# A helical minibinder for the UPF0125 protein KDM89_17975

A tyrosine on a loop is the landmark of this site on the UPF0125 protein KDM89_17975, from Betaproteobacteria. The site also takes in strands bearing arginines and small nonpolar residues, and a second loop with a phenylalanine and a glycine. The starting binder is a helical miniprotein of 94 residues. Every structure and effect described here is predicted, and none rests on a binding measurement.

Target sequence: MAELIQVEVCYALPEQVFRIPLTLASGSDLAAALQQSGIAEKANIKDIGAMPVGIFGKKKTPDTVLKDGDRIEIYRPLTADPMEARRRRAVKQNRKRGTM

Starting binder sequence: SLSAEDVELLLFPLVQAAGLPREEVQDPFDRLVRGRHRMSAREKIRVLYRFLDRVVRVVGEELADEPEIRAQAQRELRAVRANLDAVEEEVRRQ

Modelled complex:
Amino acid sequence: MAELIQVEVCYALPEQVFRIPLTLASGSDLAAALQQSGIAEKANIKDIGAMPVGIFGKKKTPDTVLKDGDRIEIYRPLTADPMEARRRRAVKQNRKRGTM
Amino acid sequence: SLSAEDVELLLFPLVQAAGLPREEVQDPFDRLVRGRHRMSAREKIRVLYRFLDRVVRVVGEELADEPEIRAQAQRELRAVRANLDAVEEEVRRQ
């Protein structure tokens, strides 16, 4: 129990949802779960390290330490568009309104 | 054949990739997370419809000046609604 955790790696495409349950050592991080799941190979993801990831809809970094029961999510990009990267830099706090 | 949790997974990429404000969609999502082990299937479906409705509204408003991305998101949201409708129908039969 305290030595092992159960997590799930999920990746949703319009026609198919990958759900890969894993047993990991307590203290494992999100990157380890992605690697051990084999999701990049199974879903033909060319650069999984570049993809946004999260837990229960909240974006997380790959070094996030997992808890038992975590659902790890890989967020597919919208249709390929160079503008997506610019849009993701979007919405900063309203600091430019003269408080900075 | 998709579950209610599968429908959740289809919604979150749209929110994340489109850069939508998390606060606009966070309250229905927090309800799902806090209650996911205790919610009946019918309760999950109600919360998912509210979550989907909020995402549809926010996509229309926040992407108004990005029509290509908005149209793609709207197409995907229609597919998600169809999936949620199918899940709701299956649960009602049980």

The binder's first helix supplies most of the contacts, running from target Arg19 to target Tyr75 and Leu78, with support from helices 2 and 4. Each trial is compared with the reference, the best design up to that point, which at first is the starting binder.

## Trial 1: alanine 17 to serine

Binder Ala17, in helix 1, rests against target Leu78. Replacing it with serine probably makes no difference to predicted binding, and the reference stands. The serine hydrogen-bonds to the backbone of target Arg76 and lies against Pro77 instead of Leu78, perhaps an even exchange.

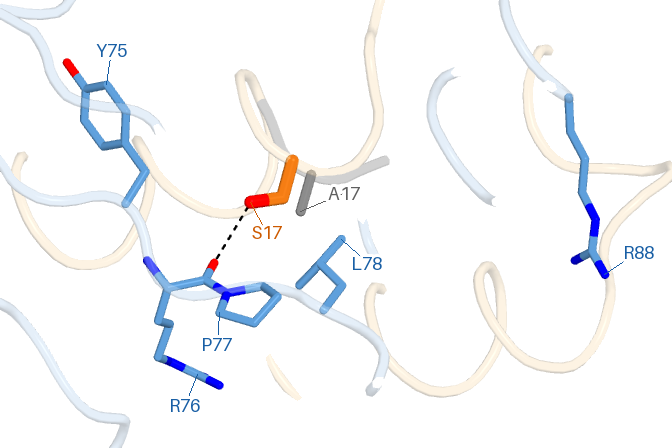
Alanine 17 to serine, with the old side chain in gray, the new one in orange, and target residues including Arg76, Pro77 and Leu78 in blue. The close-ups each come from a single predicted structure, whose polar contacts are dashed; the text follows the consensus of the predictions, so the two can differ.

## Trial 2: glutamate 5 to tryptophan

Binder Glu5, early in helix 1, forms a salt bridge with target Arg19. The tryptophan variant, modelled in complex with the target, is seemingly no different as a binder and is not kept. A backbone hydrogen bond to Arg19 takes the place of the bridge, and binder Ile69 meets target Thr79. This particular ion pair appears dispensable.

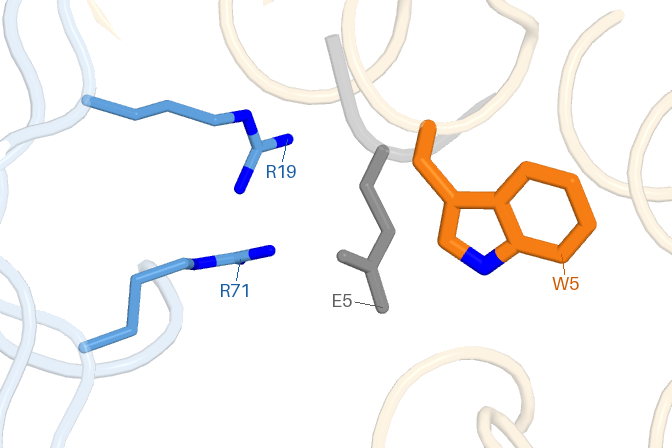
Glutamate 5 to tryptophan, beside target Arg19 and Arg71.

## Trial 3: aspartate 6 to tyrosine and glutamate 66 to tyrosine

Binder Asp6, in helix 1, touches target Val17 and pairs with Arg19, while binder Glu66, in a loop, has no steady partner. The two tyrosines are worth a look because they impair predicted binding, and both are dropped. The variant cannot be placed reliably on the target. Loss of the aspartate's charge is a plausible cause, although the two replacements cannot be separated.

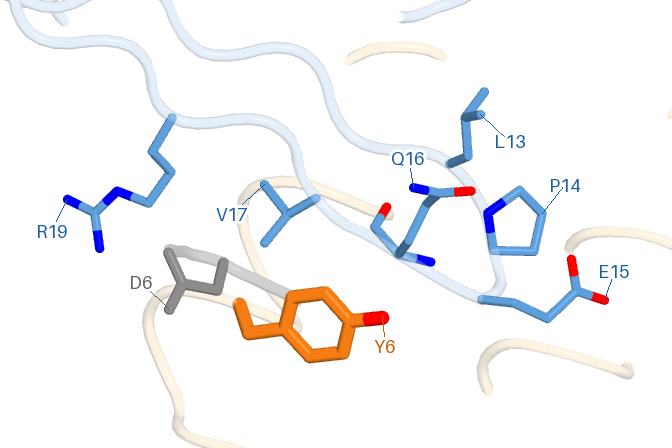
Aspartate 6 to tyrosine, with target Leu13 through Val17 and Arg19.

## Trial 4: alanine 17 to glycine and phenylalanine 29 to tyrosine

Binder Ala17 contacts target Leu78, and binder Phe29, in helix 2, covers target Phe56 and Gly57. With glycine and tyrosine in their places, predicted binding is essentially unaffected, so the reference stays. The glycine only grazes target Pro52 and Tyr75, but binder Ala18 takes over Leu78. The tyrosine hydrogen-bonds to the Gly57 backbone, while both it and binder Val33 are off Phe56. Gains and losses seem to cancel.

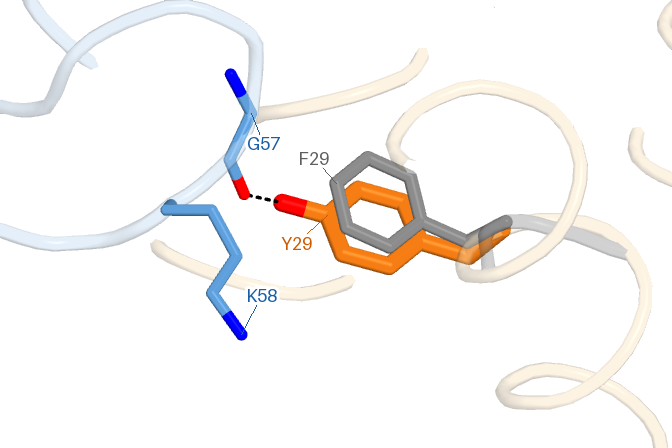
Phenylalanine 29 to tyrosine near target Gly57 and Lys58, with the old binder laid onto the new pose.

## Trial 5: glutamine 72 to phenylalanine

Binder Gln72, in helix 4, lies against target Leu78 and Thr79. Phenylalanine here probably impairs binding, by prediction, and is set aside. No dependable pose emerges, so contacts cannot explain the loss, though the rigid ring may fit poorly where a flexible amide sat.

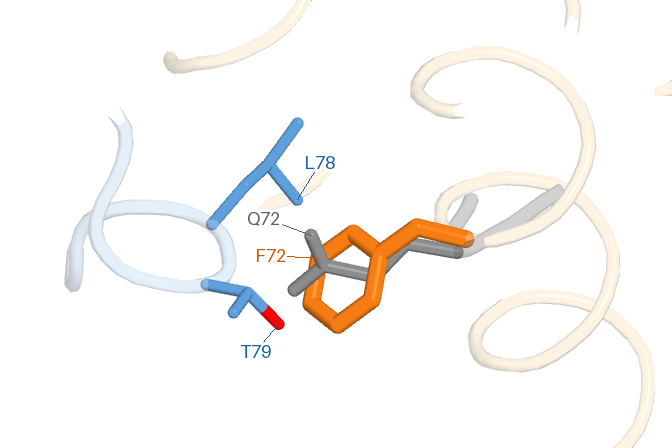
Glutamine 72 to phenylalanine by target Leu78 and Thr79, with the variant laid onto the earlier pose.

## Trial 6: glutamate 5 to glutamine and isoleucine 69 to arginine

Binder Glu5 pairs with target Arg19, and binder Ile69, in helix 4, just brushes target Leu78. The modelled glutamine and arginine variant is seemingly a weaker binder and is not kept. Its placement is uncertain. Since position 5 tolerates tryptophan, suspicion falls on a new charge beside the nonpolar Leu78, but the arginine is not tested alone.

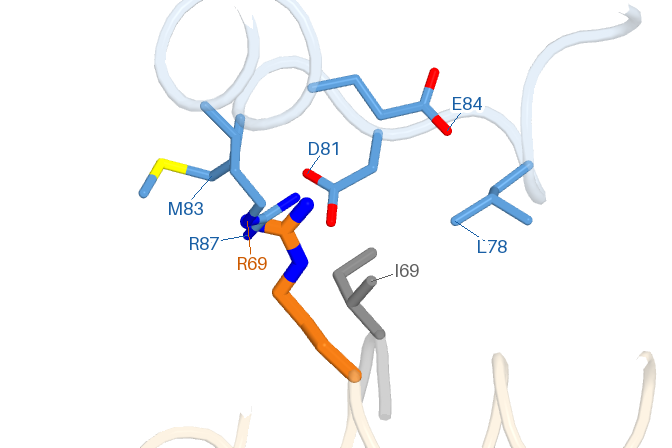
Isoleucine 69 to arginine, laid onto the earlier pose, with target Leu78, Asp81, Met83, Glu84 and Arg87.

## Trial 7: leucine 10 to tyrosine and glutamate 76 to glutamine

Binder Leu10, in helix 1, sits on target Ala12 and Pro14, and binder Glu76, in helix 4, forms a salt bridge with target Arg76. The tyrosine and glutamine pair merits attention because it is predicted to impair binding; the reference is unchanged. The complex has no trustworthy geometry. Crowding by the ring, loss of the ion pair, or both could be responsible.

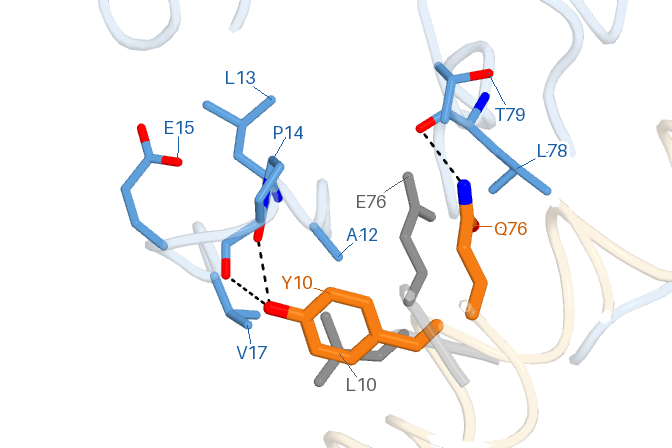
Leucine 10 to tyrosine and glutamate 76 to glutamine, with target residues including Ala12, Pro14, Val17 and Leu78.

## Trial 8: aspartate 6 to leucine

Binder Asp6, the partner of target Val17 and Arg19, now changes alone. With leucine here, predicted binding is worse, and the aspartate stays. No reliable pose is found. Leucine is similar in shape and could in principle pack against a valine, so the missing carboxylate is the likely cause.

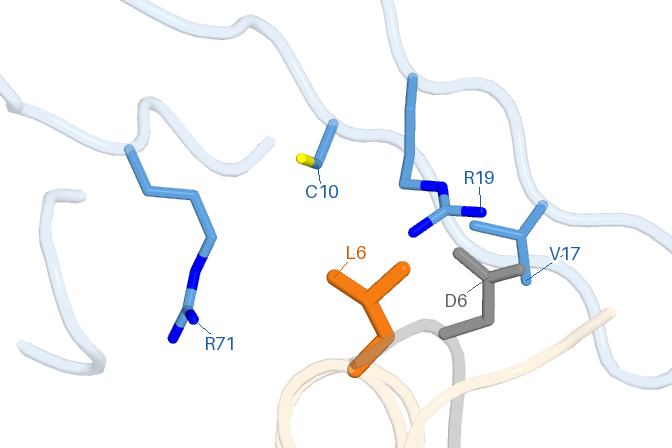
Aspartate 6 to leucine, with target Cys10, Val17, Arg19 and Arg71.

## Trial 9: leucine 10 to glutamine and alanine 17 to glutamine

Binder Leu10 makes nonpolar contact with target Ala12 and Pro14, as binder Ala17 does with target Leu78. Glutamine at both positions probably improves binding in the model, and this design becomes the reference.

Binder Gln10 hydrogen-bonds to the backbone of target Leu13 and Pro14 and touches Val17, while binder Gln17 stays on Leu78. The pose shifts: binder Pro13 leaves target Tyr75, and binder Gln16 trades its hydrogen bond to target Gly57 for contact with Lys59. An amide may suit the exposed loop backbone, which leucine cannot hydrogen-bond to, but the credit belongs to the pair.

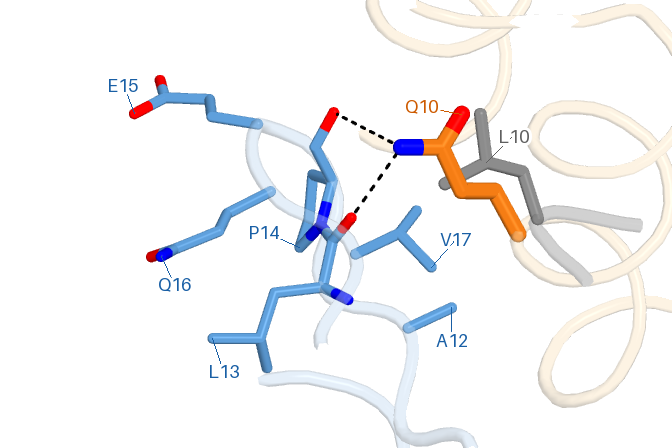
Leucine 10 to glutamine, alongside target Ala12 through Val17.

## Trial 10: valine 80 to isoleucine

Binder Val80, in helix 4, makes no lasting contact with the target. The isoleucine variant, modelled in the complex, is seemingly a far stronger binder and is the new reference. Ile80 itself only skims target Arg76, too little to explain so large a gain. Elsewhere, binder Gln10 gains contact with target Pro14 and a backbone hydrogen bond to Arg76, and binder Phe12 reaches target Arg71. The extra carbon may act indirectly, by adjusting how the helices sit together.

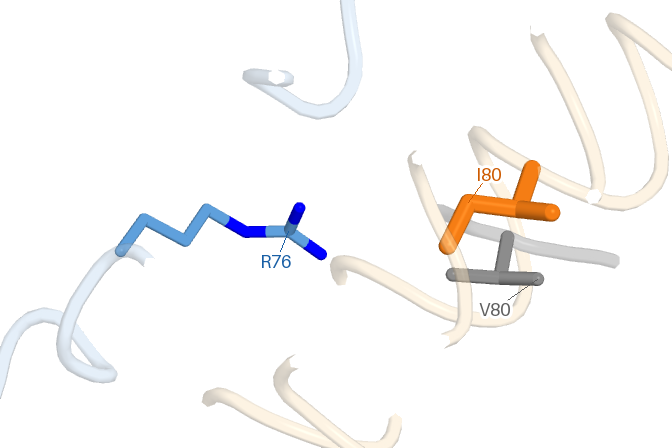
Valine 80 to isoleucine, near target Arg76.

## Trial 11: proline 13 to alanine

In the current reference, binder Pro13 lies within helix 1 against target Tyr75 and Arg76. Alanine here is worth a look because it improves predicted binding, and it is carried forward. It keeps the Tyr75 contact, while binder Leu9 gains target Ala12 and binder Gln16 settles on target Gly57. Binder Glu5 exchanges its salt bridge with target Arg19 for a backbone hydrogen bond and moves clear of target Glu8. Alanine restores the backbone NH that proline lacks, so a more regular helix is a likely reason.

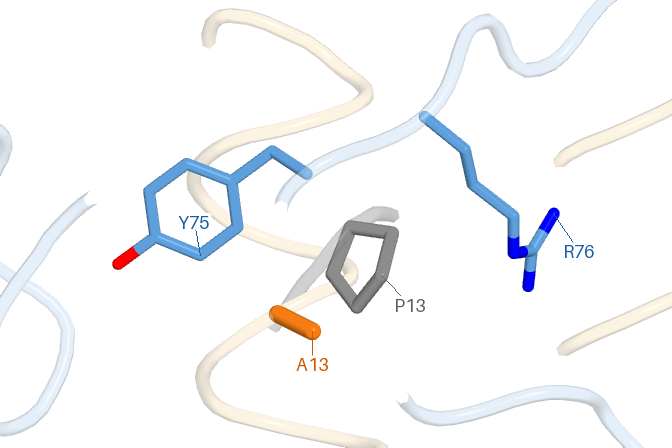
Proline 13 to alanine, with target Tyr75 and Arg76.

## Trial 12: aspartate 6 to glycine and glutamine 17 to methionine

Binder Asp6 still holds target Val17 and Arg19. Binder Gln17 now spans target Tyr75, Arg76 and Leu78 and hydrogen-bonds to the Arg76 backbone. Under the glycine and methionine replacements, predicted binding is far worse, and neither is kept.

The glycine loses the salt bridge and scarcely reaches Val17; the methionine loses Tyr75 and the hydrogen bond. Binder Glu5, Leu9 and Ala13 also give up contacts. Helix 1 seems to loosen at both ends, perhaps helped by glycine's flexibility.

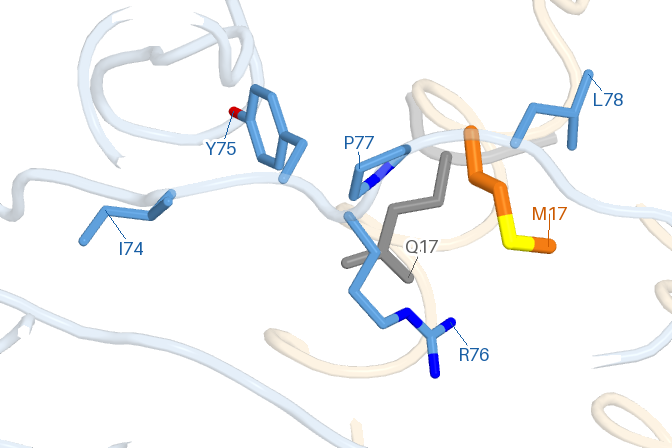
Glutamine 17 to methionine, beside target Ile74 through Leu78.

## Trial 13: asparagine 83 to valine

Binder Asn83, in helix 4, hydrogen-bonds to the backbone of target Pro14. Valine probably impairs binding, as computed, so the asparagine remains. The new side chain finds no steady partner and has no polar group to offer, which suggests that this hydrogen bond contributes.

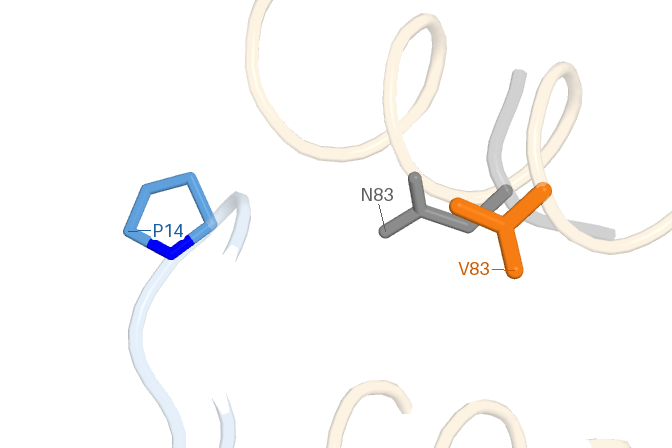
Asparagine 83 to valine, near target Pro14.

## Trial 14: leucine 9 to isoleucine and phenylalanine 29 to glutamine

Binder Leu9 lies across the target's strands on Cys10, Ala12, Arg71 and Glu73, and binder Phe29 covers target Phe56 and Gly57. The modelled isoleucine and glutamine variant is seemingly a stronger binder and becomes the reference.

Ile9 keeps Cys10 and Arg71 but turns to target Val17 and Arg19, and binder Glu5 regains its bridge to Arg19, again close to target Glu8. Gln29 hardly reaches Gly57. The beta-branched isoleucine may fit the strands better, though the two effects are not separated.

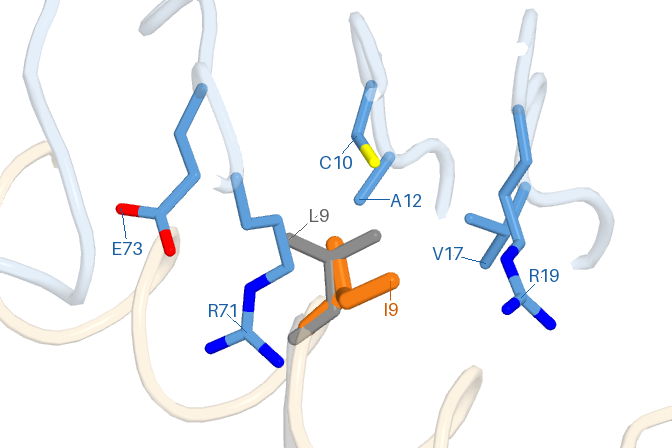
Leucine 9 to isoleucine, with target Cys10, Ala12, Val17, Arg19, Arg71 and Glu73.

## Trial 15: glutamine 16 to asparagine and glutamate 66 to aspartate

Binder Gln16 hydrogen-bonds to the backbone of target Gly57 and leans on Tyr75, and binder Glu66 by now pairs with target Lys92. Shortening both is instructive because it hardly moves predicted binding; the reference stands. The asparagine keeps the Gly57 bond, adds one to Tyr75 and touches target Lys59. The aspartate loses the bridge and only brushes target Arg88. Either the changes offset each other or neither matters much.

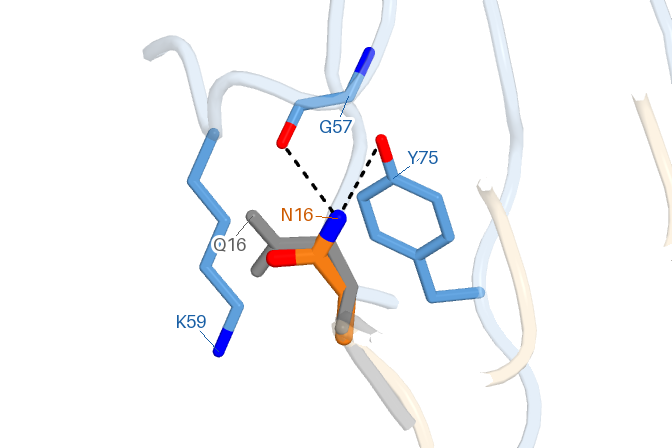
Glutamine 16 to asparagine among target Gly57, Lys59 and Tyr75, with the old binder laid onto the new pose.

## Trial 16: aspartate 6 to tryptophan and glutamate 8 to glutamine

Binder Asp6 and Glu8, both in helix 1, form salt bridges with target Arg19 and Arg71 respectively. With tryptophan and glutamine there, predicted binding is worse, and the pair is dropped. In a shifted pose, the tryptophan covers target Ala12, Pro14 and Val17 and hydrogen-bonds to the Leu13 backbone, while the glutamine hydrogen-bonds to Arg71. Both bridges are gone, as is that of binder Glu5, and the added packing apparently fails to repay them.

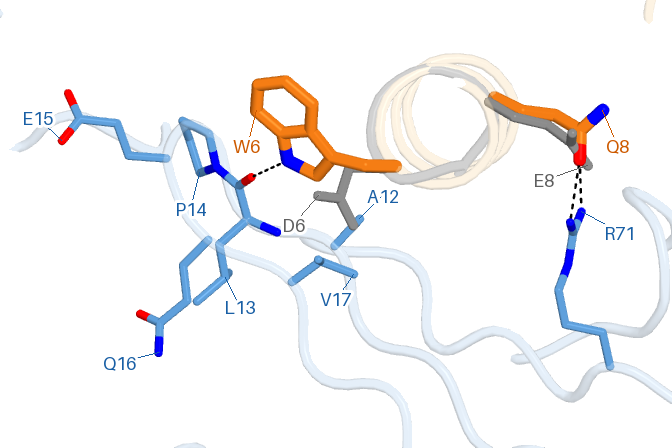
Aspartate 6 to tryptophan and glutamate 8 to glutamine near target Ala12 through Val17 and Arg71, with the old binder laid onto the new pose.

## The resulting design

The best design is that of trial 14, which is predicted to bind far better than the starting binder and has a confidently modelled interface. It carries leucine 9 to isoleucine, leucine 10 to glutamine, proline 13 to alanine, alanine 17 to glutamine, phenylalanine 29 to glutamine and valine 80 to isoleucine.

Final binder sequence: SLSAEDVEIQLFALVQQAGLPREEVQDPQDRLVRGRHRMSAREKIRVLYRFLDRVVRVVGEELADEPEIRAQAQRELRAIRANLDAVEEEVRRQ

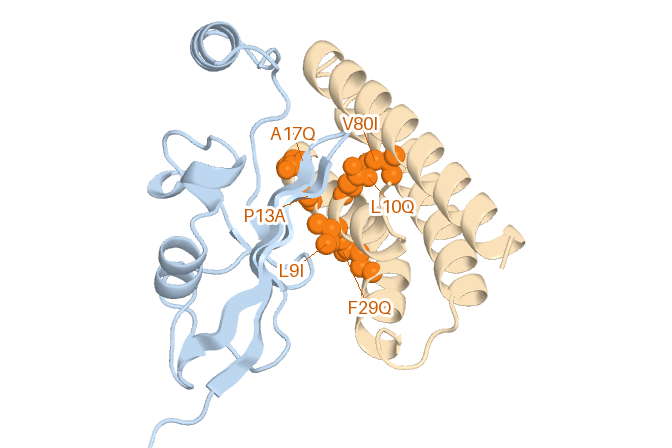
The final complex, with the target in pale blue, the binder in pale orange, and side chains that differ from the start as orange spheres.

## What this target wants from a binder

The predictions favor a first helix that brings acidic residues to the arginines on the target's strands. Binder Asp6, facing target Arg19, is the clearest case: every variant lacking it fares worse, although only leucine is tried alone. Binder Glu8 pairs with target Arg71, whereas binder Glu5 is more negotiable.

Further along that helix, the favored design has a branched nonpolar residue at position 9 and alanine rather than proline at 13, against target Tyr75. Amides at binder positions 10, 16 and 17, and at 83 in helix 4, hydrogen-bond to the target's backbone in and beside its loops. Helix 4 also does best in the predictions with glutamine at 72 and isoleucine at 80, the largest single gain despite little direct contact. Binder position 29 need not be aromatic.

The predictions argue against removing the charge at binder position 6, and against phenylalanine at 72 or valine at 83. With less certainty, because they come in pairs, they also discourage tyrosine at 10, methionine at 17, arginine at 69, and neutralizing positions 8 or 76. On this surface, they generally favor matched polar groups and small adjustments of packing over added nonpolar bulk.